# Substitutions in a minibinder against geranylgeranyl transferase type-2 subunit alpha

The target is the Mucoromycotina protein, or possibly one domain of it: MSDVHGVKRVRTTEEAIKARRQREAGKIEEYNKLVTQCHEKVQAQEYSTEALVITTRILESNPDYYTIWNLRRRILINGILKTTDEKRPVFVKELQLFMQLIQINPKSYWLWNHRRWCLETMPDPDWTGELGLVNKMLTMDGRNFHGWDYRRYVVGHLRAIAGSPEKEALIVQQEYDFTTQKINQSFSNYSAWHQRSKLLSEIVADMSTEEKNQVAKDGNQSEES

The starting binder has 63 residues: SDEEELEENYAEEFSDMGDKDLEVLARLMKKLDPEFVEFFLKHMGNSGDPSIKELVAILRALS

Here is the predicted structure of the unmutated complex.
Amino acid sequence: MSDVHGVKRVRTTEEAIKARRQREAGKIEEYNKLVTQCHEKVQAQEYSTEALVITTRILESNPDYYTIWNLRRRILINGILKTTDEKRPVFVKELQLFMQLIQINPKSYWLWNHRRWCLETMPDPDWTGELGLVNKMLTMDGRNFHGWDYRRYVVGHLRAIAGSPEKEALIVQQEYDFTTQKINQSFSNYSAWHQRSKLLSEIVADMSTEEKNQVAKDGNQSEES
Amino acid sequence: SDEEELEENYAEEFSDMGDKDLEVLARLMKKLDPEFVEFFLKHMGNSGDPSIKELVAILRALS
Repeated sequence: MSDVHGVKRVRTTEEAIKARRQREAGKIEEYNKLVTQCHEKVQAQEYSTEALVITTRILESNPDYYTIWNLRRRILINGILKTTDEKRPVFVKELQLFMQLIQINPKSYWLWNHRRWCLETMPDPDWTGELGLVNKMLTMDGRNFHGWDYRRYVVGHLRAIAGSPEKEALIVQQEYDFTTQKINQSFSNYSAWHQRSKLLSEIVADMSTEEKNQVAKDGNQSEES
Repeated sequence: SDEEELEENYAEEFSDMGDKDLEVLARLMKKLDPEFVEFFLKHMGNSGDPSIKELVAILRALS
């Protein structure tokens, strides 16, 4: 370069620092403007595609923004889902957005919460497909707390729709086999060991008082049997 | 450590359970997953946490 003096190199460095600060300030200003616009549109009950896109842009910067996820759901329910011929494609796009944003922040609680909301709200949810997805995610990162929590959620739904005690028992056995596989791959995978207790604790929490009493009675009666 | 984090997770999980629910949990663990009972007693058996101590006591009594 033409500047062999420290002065030009210092000025060039200062120009680079100022340019970075200016770009960062501009991004913050745009982000805040989008947030303001989002709130104004929802307050005016403008549940449009434009409002939805604004929430997407905000969430691309901050996928753990609880308030914006709530506003997005209101836009979907009160606008997009009311005017569409078919609701399922709208949710398929939401699930694709999840896959985009999870790469940015795989530990965003509210991103994972939004996926649950989609599955609860969409027509004809594919819980078996969801188990397959979470199998892949936990194979890639076996210690992802949010992945294990989501797995428990998906398994809970699979158990609820199983339709017979025999089918539910197979689901429970599959869960023990999956945790055994993860423990065999890494003995110190405490997430897999924690999954085992959470599975049983959730079963206990879903039991009626009568069912709980029966387990206590059976255990006492069968101790020596 | 990983063991301390696991202990905190169990403490949180079990502190919301009443005595009856902990007894039912212990009986299900013994019936369905004796390998997990062995793991749990080995790693949590000396825990100072009240809820974990209660579950450990129930599991040992069922042995």

The site is mostly helical. It includes aromatic target residues (F145, Y190, W193, H194), an aliphatic patch (L200, V204, M207, V215), serines (S197, S201) and basic residues (R143, R196, K198, K212). All structures are predicted, and changes in binding are judged by a model's score for the interface, with no laboratory measurement.

Each trial alters the best binder so far, called the parent sequence. The first parent sequence is the starting design, which the model cannot place reliably on the target.

Trial 1. L6F enlarges a helix 1 leucine that has no defined contacts. The variant is level with the parent sequence by the score and is not kept. F6 lies against target Y190, but this aromatic contact brings no evident advantage.

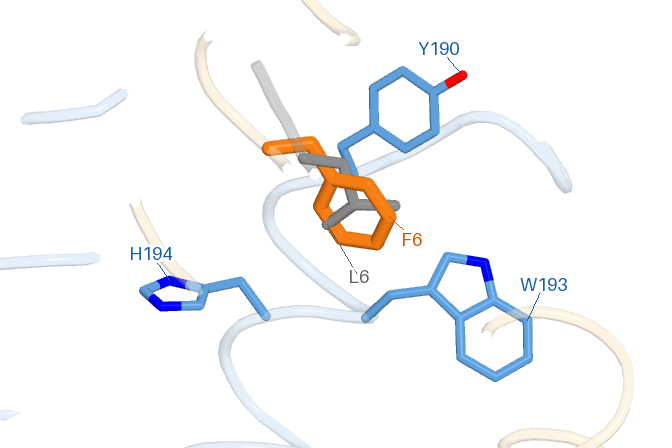
L6F is shown with the old side chain in gray, the new one in orange, and target Y190, W193 and H194 in blue. Dashes in these pictures mark polar contacts in a single prediction; the text goes by what most predictions agree on, which may be fewer bonds.

Trial 2. D2N/M17D removes a charge from helix 1 and adds one to the following loop, where neither old residue has an assignable partner. The pair is inferior by the score. Its placement remains uncertain, so contacts cannot explain the loss.

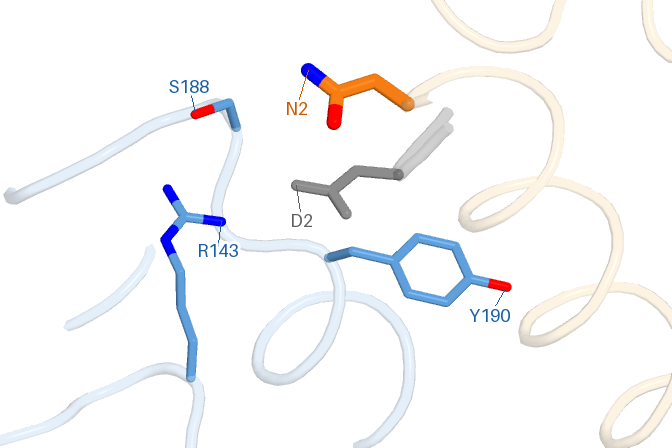
D2N is shown with target R143, S188 and Y190.

Trial 3. E13L/D33N removes acids from helix 1 and a loop, both without established contacts. By the score, the result is inferior. No dependable binding mode emerges, and the effects of the two substitutions cannot be separated.

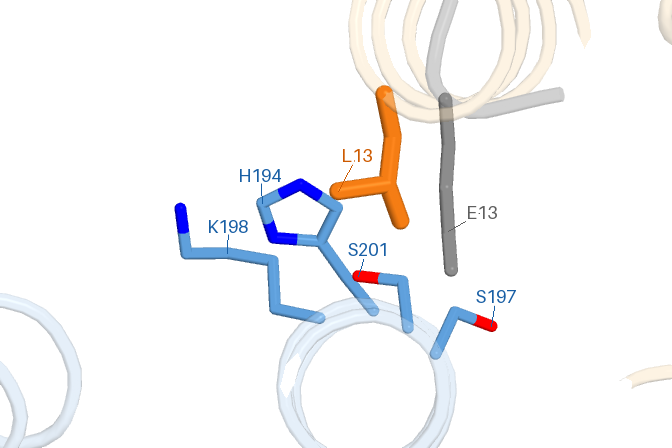
E13L is shown with target H194, S197, K198 and S201.

Trial 4. E13I/H43Y puts a branched hydrophobic residue in helix 1 and a tyrosine in helix 3, replacing residues whose partners are unresolved. This variant is also inferior by the score. It has no reliable position from which to infer a cause.

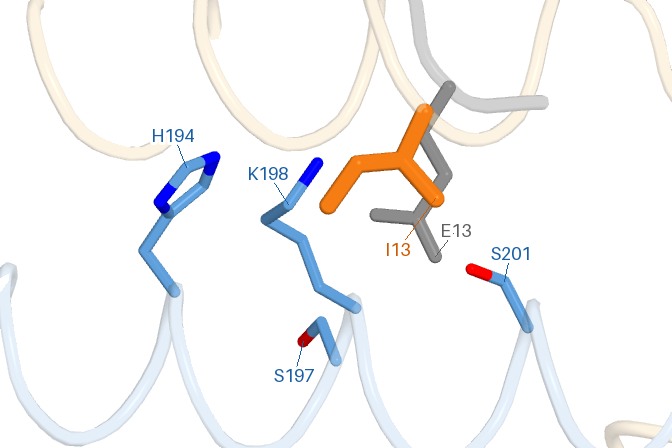
E13I is shown with target H194, S197, K198 and S201.

Trial 5. D2E/E5M, again made in the unplaced starting design, lengthens one helix 1 acid and replaces another with methionine. It is superior by the score and becomes the parent sequence. The binder now adopts a defined position, with E2 forming a salt bridge to target R143 and resting against Y190, while M5 has no consistent partner. Glutamate's longer reach may help, although neither substitution is tested alone.

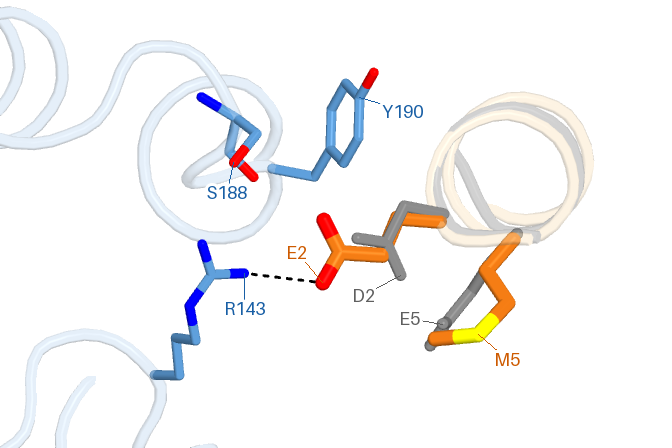
D2E/E5M is shown with target R143, S188 and Y190.

Trial 6. V24F/F39W enlarges two hydrophobic residues. V24 in helix 2 sits among target V204, M207, K212 and V215, and F39 in helix 3 meets target Y190 and W193. The variant is far inferior by the score. The defined binding mode disappears, which suggests that at least one larger ring cannot be accommodated.

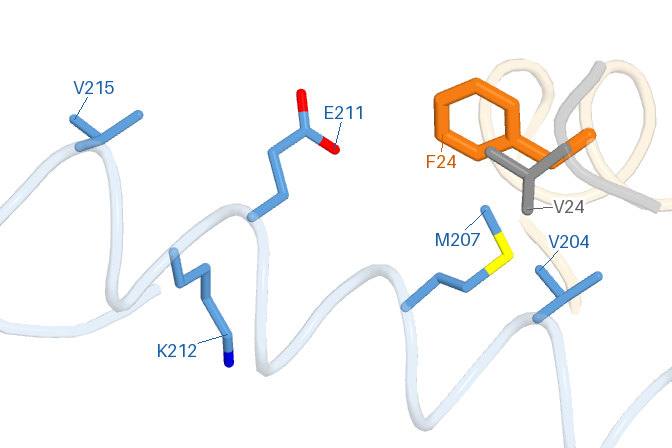
V24F is shown with target V204, M207, K212 and V215.

Trial 7. E13L replaces a helix 1 glutamate that hydrogen bonds to target S197 and S201 and lies against K198. The score is essentially unchanged, and E13 stays. Leucine touches the same residues without the hydrogen bonds. Elsewhere, binder Y10 and H43 gain hydrogen bonds to target S197 and Y190, respectively, perhaps compensating, while binder M29 draws away from target L200.

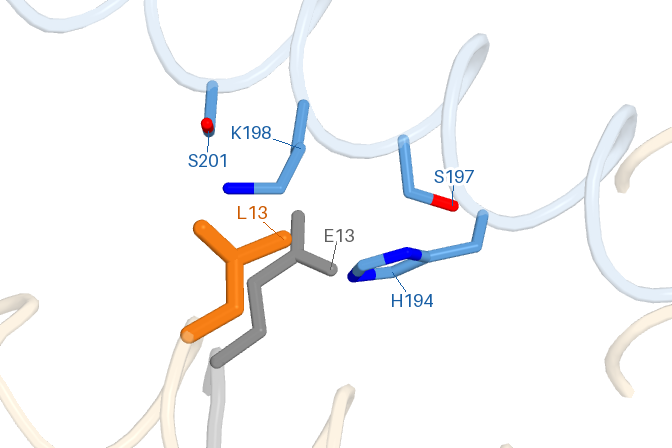
E13L is shown with target H194, S197, K198 and S201.

Trial 8. E2R reverses the charge of the residue that pairs with target R143 and contacts Y190. It proves inferior by the score, and the binder is no longer placed reliably. Repulsion between the arginines is a likely cause, consistent with a useful role for the salt bridge.

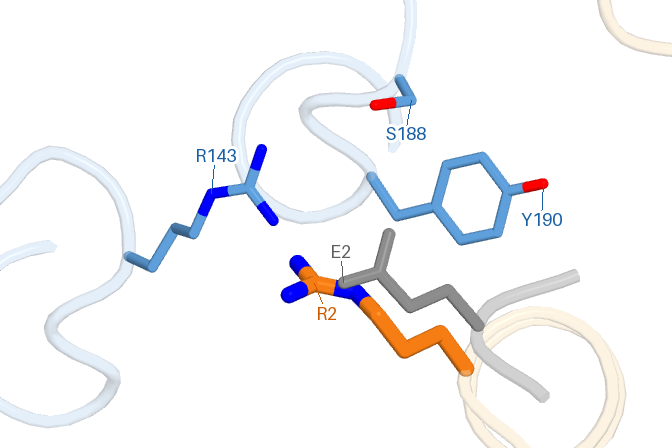
E2R is shown with target R143, S188 and Y190.

Trial 9. N9K replaces a helix 1 asparagine that touches target H194. The variant is superior by the score and is carried forward. K9 retains that contact and also reaches target F145, probably because its longer aliphatic stem can lie along both rings.

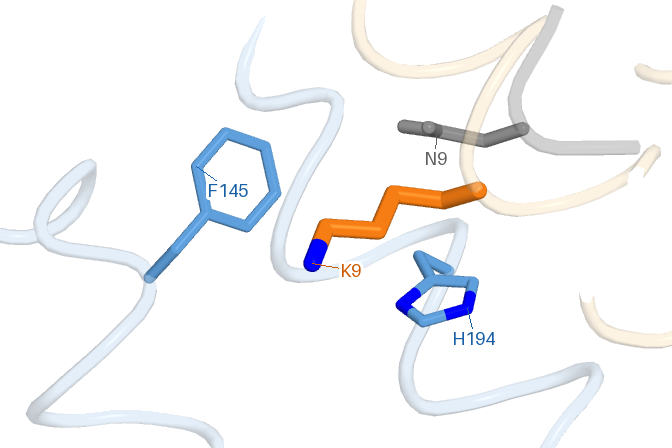
N9K is shown with target F145 and H194.

Trial 10. Y10F removes the hydroxyl from a helix 1 tyrosine that hydrogen bonds to the backbone of target W193 and contacts H194 and S197. By the score it is superior, giving a new parent sequence. F10 keeps both packing contacts without the hydrogen bond. That bond may not have repaid the cost of burying a polar group.

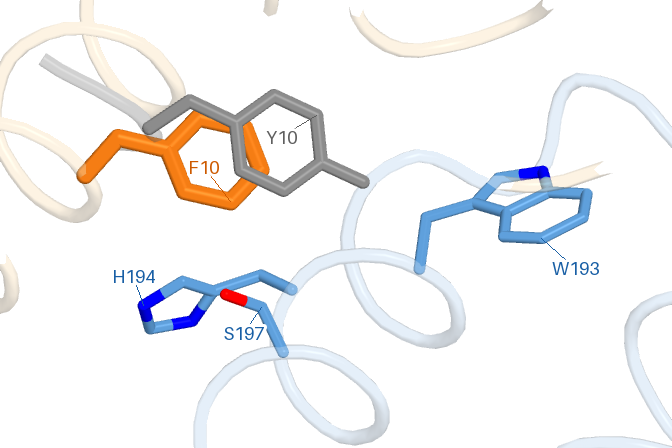
Y10F is shown with target W193, H194 and S197.

Trial 11. E13L/K20L replaces two hydrogen-bonding residues: E13, which engages target S197 and S201, and K20 in helix 2, which engages target N213. The combination is inferior by the score. L13 only packs against its neighbors and L20 leans on target K212, while binder M17 and F36 gain contacts. Since E13L alone is neutral in an earlier parent sequence, the likelier cause is losing the N213 bond, alone or together with the serine bonds.

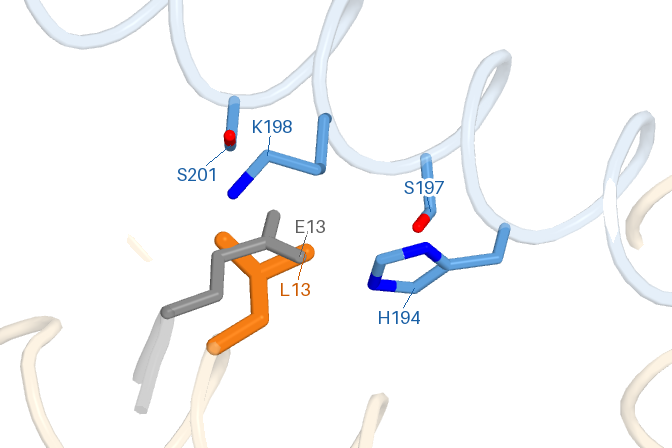
E13L is shown with target H194, S197, K198 and S201.

Trial 12. E3Q/M29L changes a helix 1 acid lying against target Y190 and a helix 2 methionine that grazes target L200. The pair is superior by the score and is retained. Q3 makes only marginal contact with Y190, whereas L29 settles against L200. Binder E13 gains a hydrogen bond to the target K198 backbone, although binder L6, F10 and L25 lose some packing. A closer fit between the two leucines plausibly contributes.

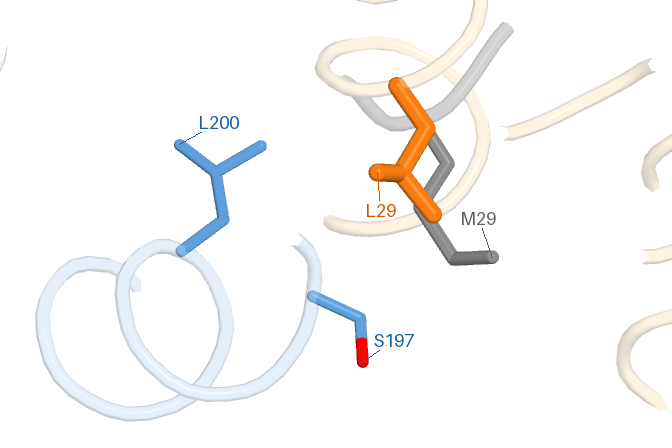
M29L is shown with target S197 and L200.

Trial 13. M5E/L6Y/G18S/L29M alters M5, L6 and L29, which contact target F145, Y190 and L200, respectively, and a loop glycine with no regular partner. The variant is comparable by the score and is not adopted. E5 loses F145 and M29 only brushes L200, but Y6 keeps Y190, adds target H194 and hydrogen bonds to target S191. These gains and losses may cancel.

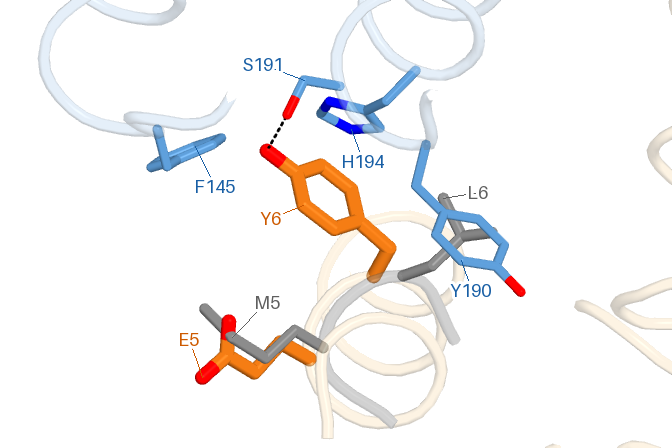
M5E/L6Y is shown with target F145, Y190, S191 and H194.

Trial 14. Q3K/E35G/E38L/M44Y changes Q3, which skims target Y190, and three helix 3 residues, of which only E35 lightly contacts the target, at W193. The set is superior by the score and becomes the parent sequence. K3 and Y44 both pack against Y190, G35 remains marginal, and L38 has no persistent contact. Binder E2 and L6 also gain packing. Fuller enclosure of Y190 is a reasonable explanation, but no single substitution can be credited.

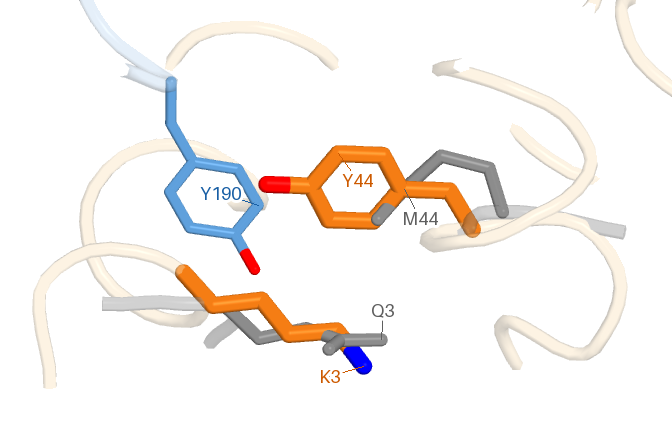
Q3K/M44Y is shown with target Y190.

Trial 15. K20L/L29M replaces the lysine that lies along target K212 and hydrogen bonds to N213, together with the leucine against target L200. The result is far inferior by the score. L20 keeps only the K212 contact, and M29 scarcely reaches L200. Binder E13 loses its backbone bond, and binder M17 and L28 lose some packing. New hydrogen bonds from E2 to target S191 apparently cannot offset a looser fit around helix 2.

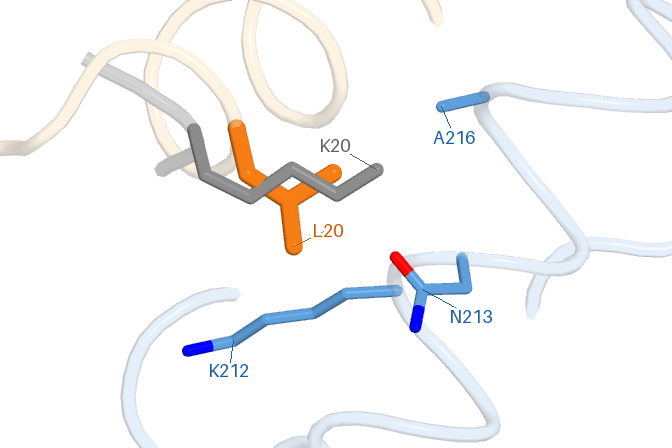
K20L is shown with target K212, N213 and A216.

Trial 16. K31R exchanges basic residues at a helix 2 position with no stable target contact. The two are about equal by the score, so K31 remains. R31 only grazes target D218, probably too lightly to matter.

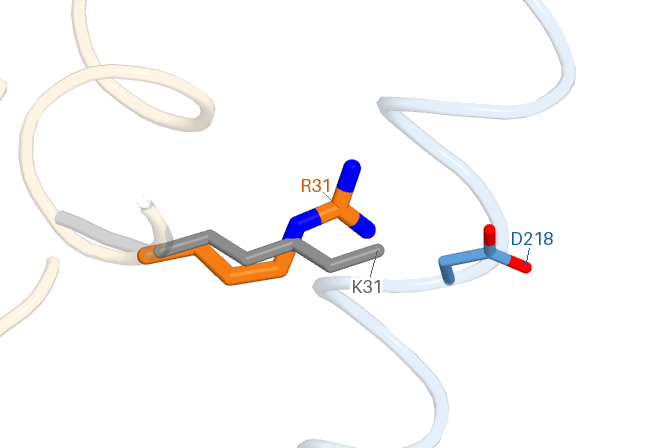
K31R is shown with target D218.

Trial 17. L29M alone replaces the leucine packed against target L200. It is inferior by the score and is discarded. M29 makes little contact with L200, and binder E13 again loses its bond to the target K198 backbone, although binder F10 regains target S197. Branched leucine appears to fit better than flexible methionine. This suggests that other substitutions mask the cost in trial 13, and that K20L adds to it in trial 15.

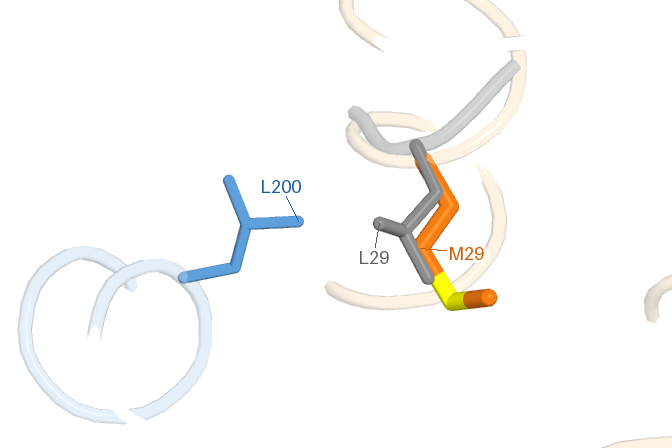
L29M is shown with target L200.

The best design comes from trial 14 and carries D2E/E3K/E5M/N9K/Y10F/M29L/E35G/E38L/M44Y. It is far superior to the start by the score, and its interface is predicted with confidence.

Its sequence is: SEKEMLEEKFAEEFSDMGDKDLEVLARLLKKLDPGFVLFFLKHYGNSGDPSIKELVAILRALS

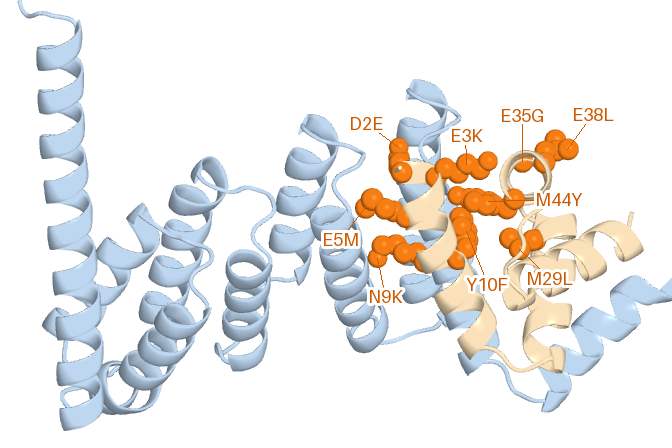
The final complex is shown with the target in pale blue, the binder in pale orange, and side chains that differ from the start as orange spheres.

The predictions favor a binder that covers both the aromatic and the aliphatic parts of the site. Binder K3, L6, F39, H43 and Y44 surround target Y190, while binder F36 and F39 cover target W193. Near target F145 and H194, lysine is preferred to asparagine at binder position 9, and phenylalanine to tyrosine at 10. On helix 2, the model favors a compact valine at 24, against target V204, M207 and V215, and leucine at 29, against target L200.

Matched polar groups complete the modelled interface. Binder E2, K9, D21 and D33 form salt bridges with target R143, D149, K212 and R196, respectively, and binder K20 hydrogen bonds to target N213. Binder E13 bonds to the target serines, although leucine is tolerated there when tested alone. For predicted binding, the changes to avoid are arginine at position 2, methionine at 29, enlarging 24 and 39 together, and probably leucine at 20.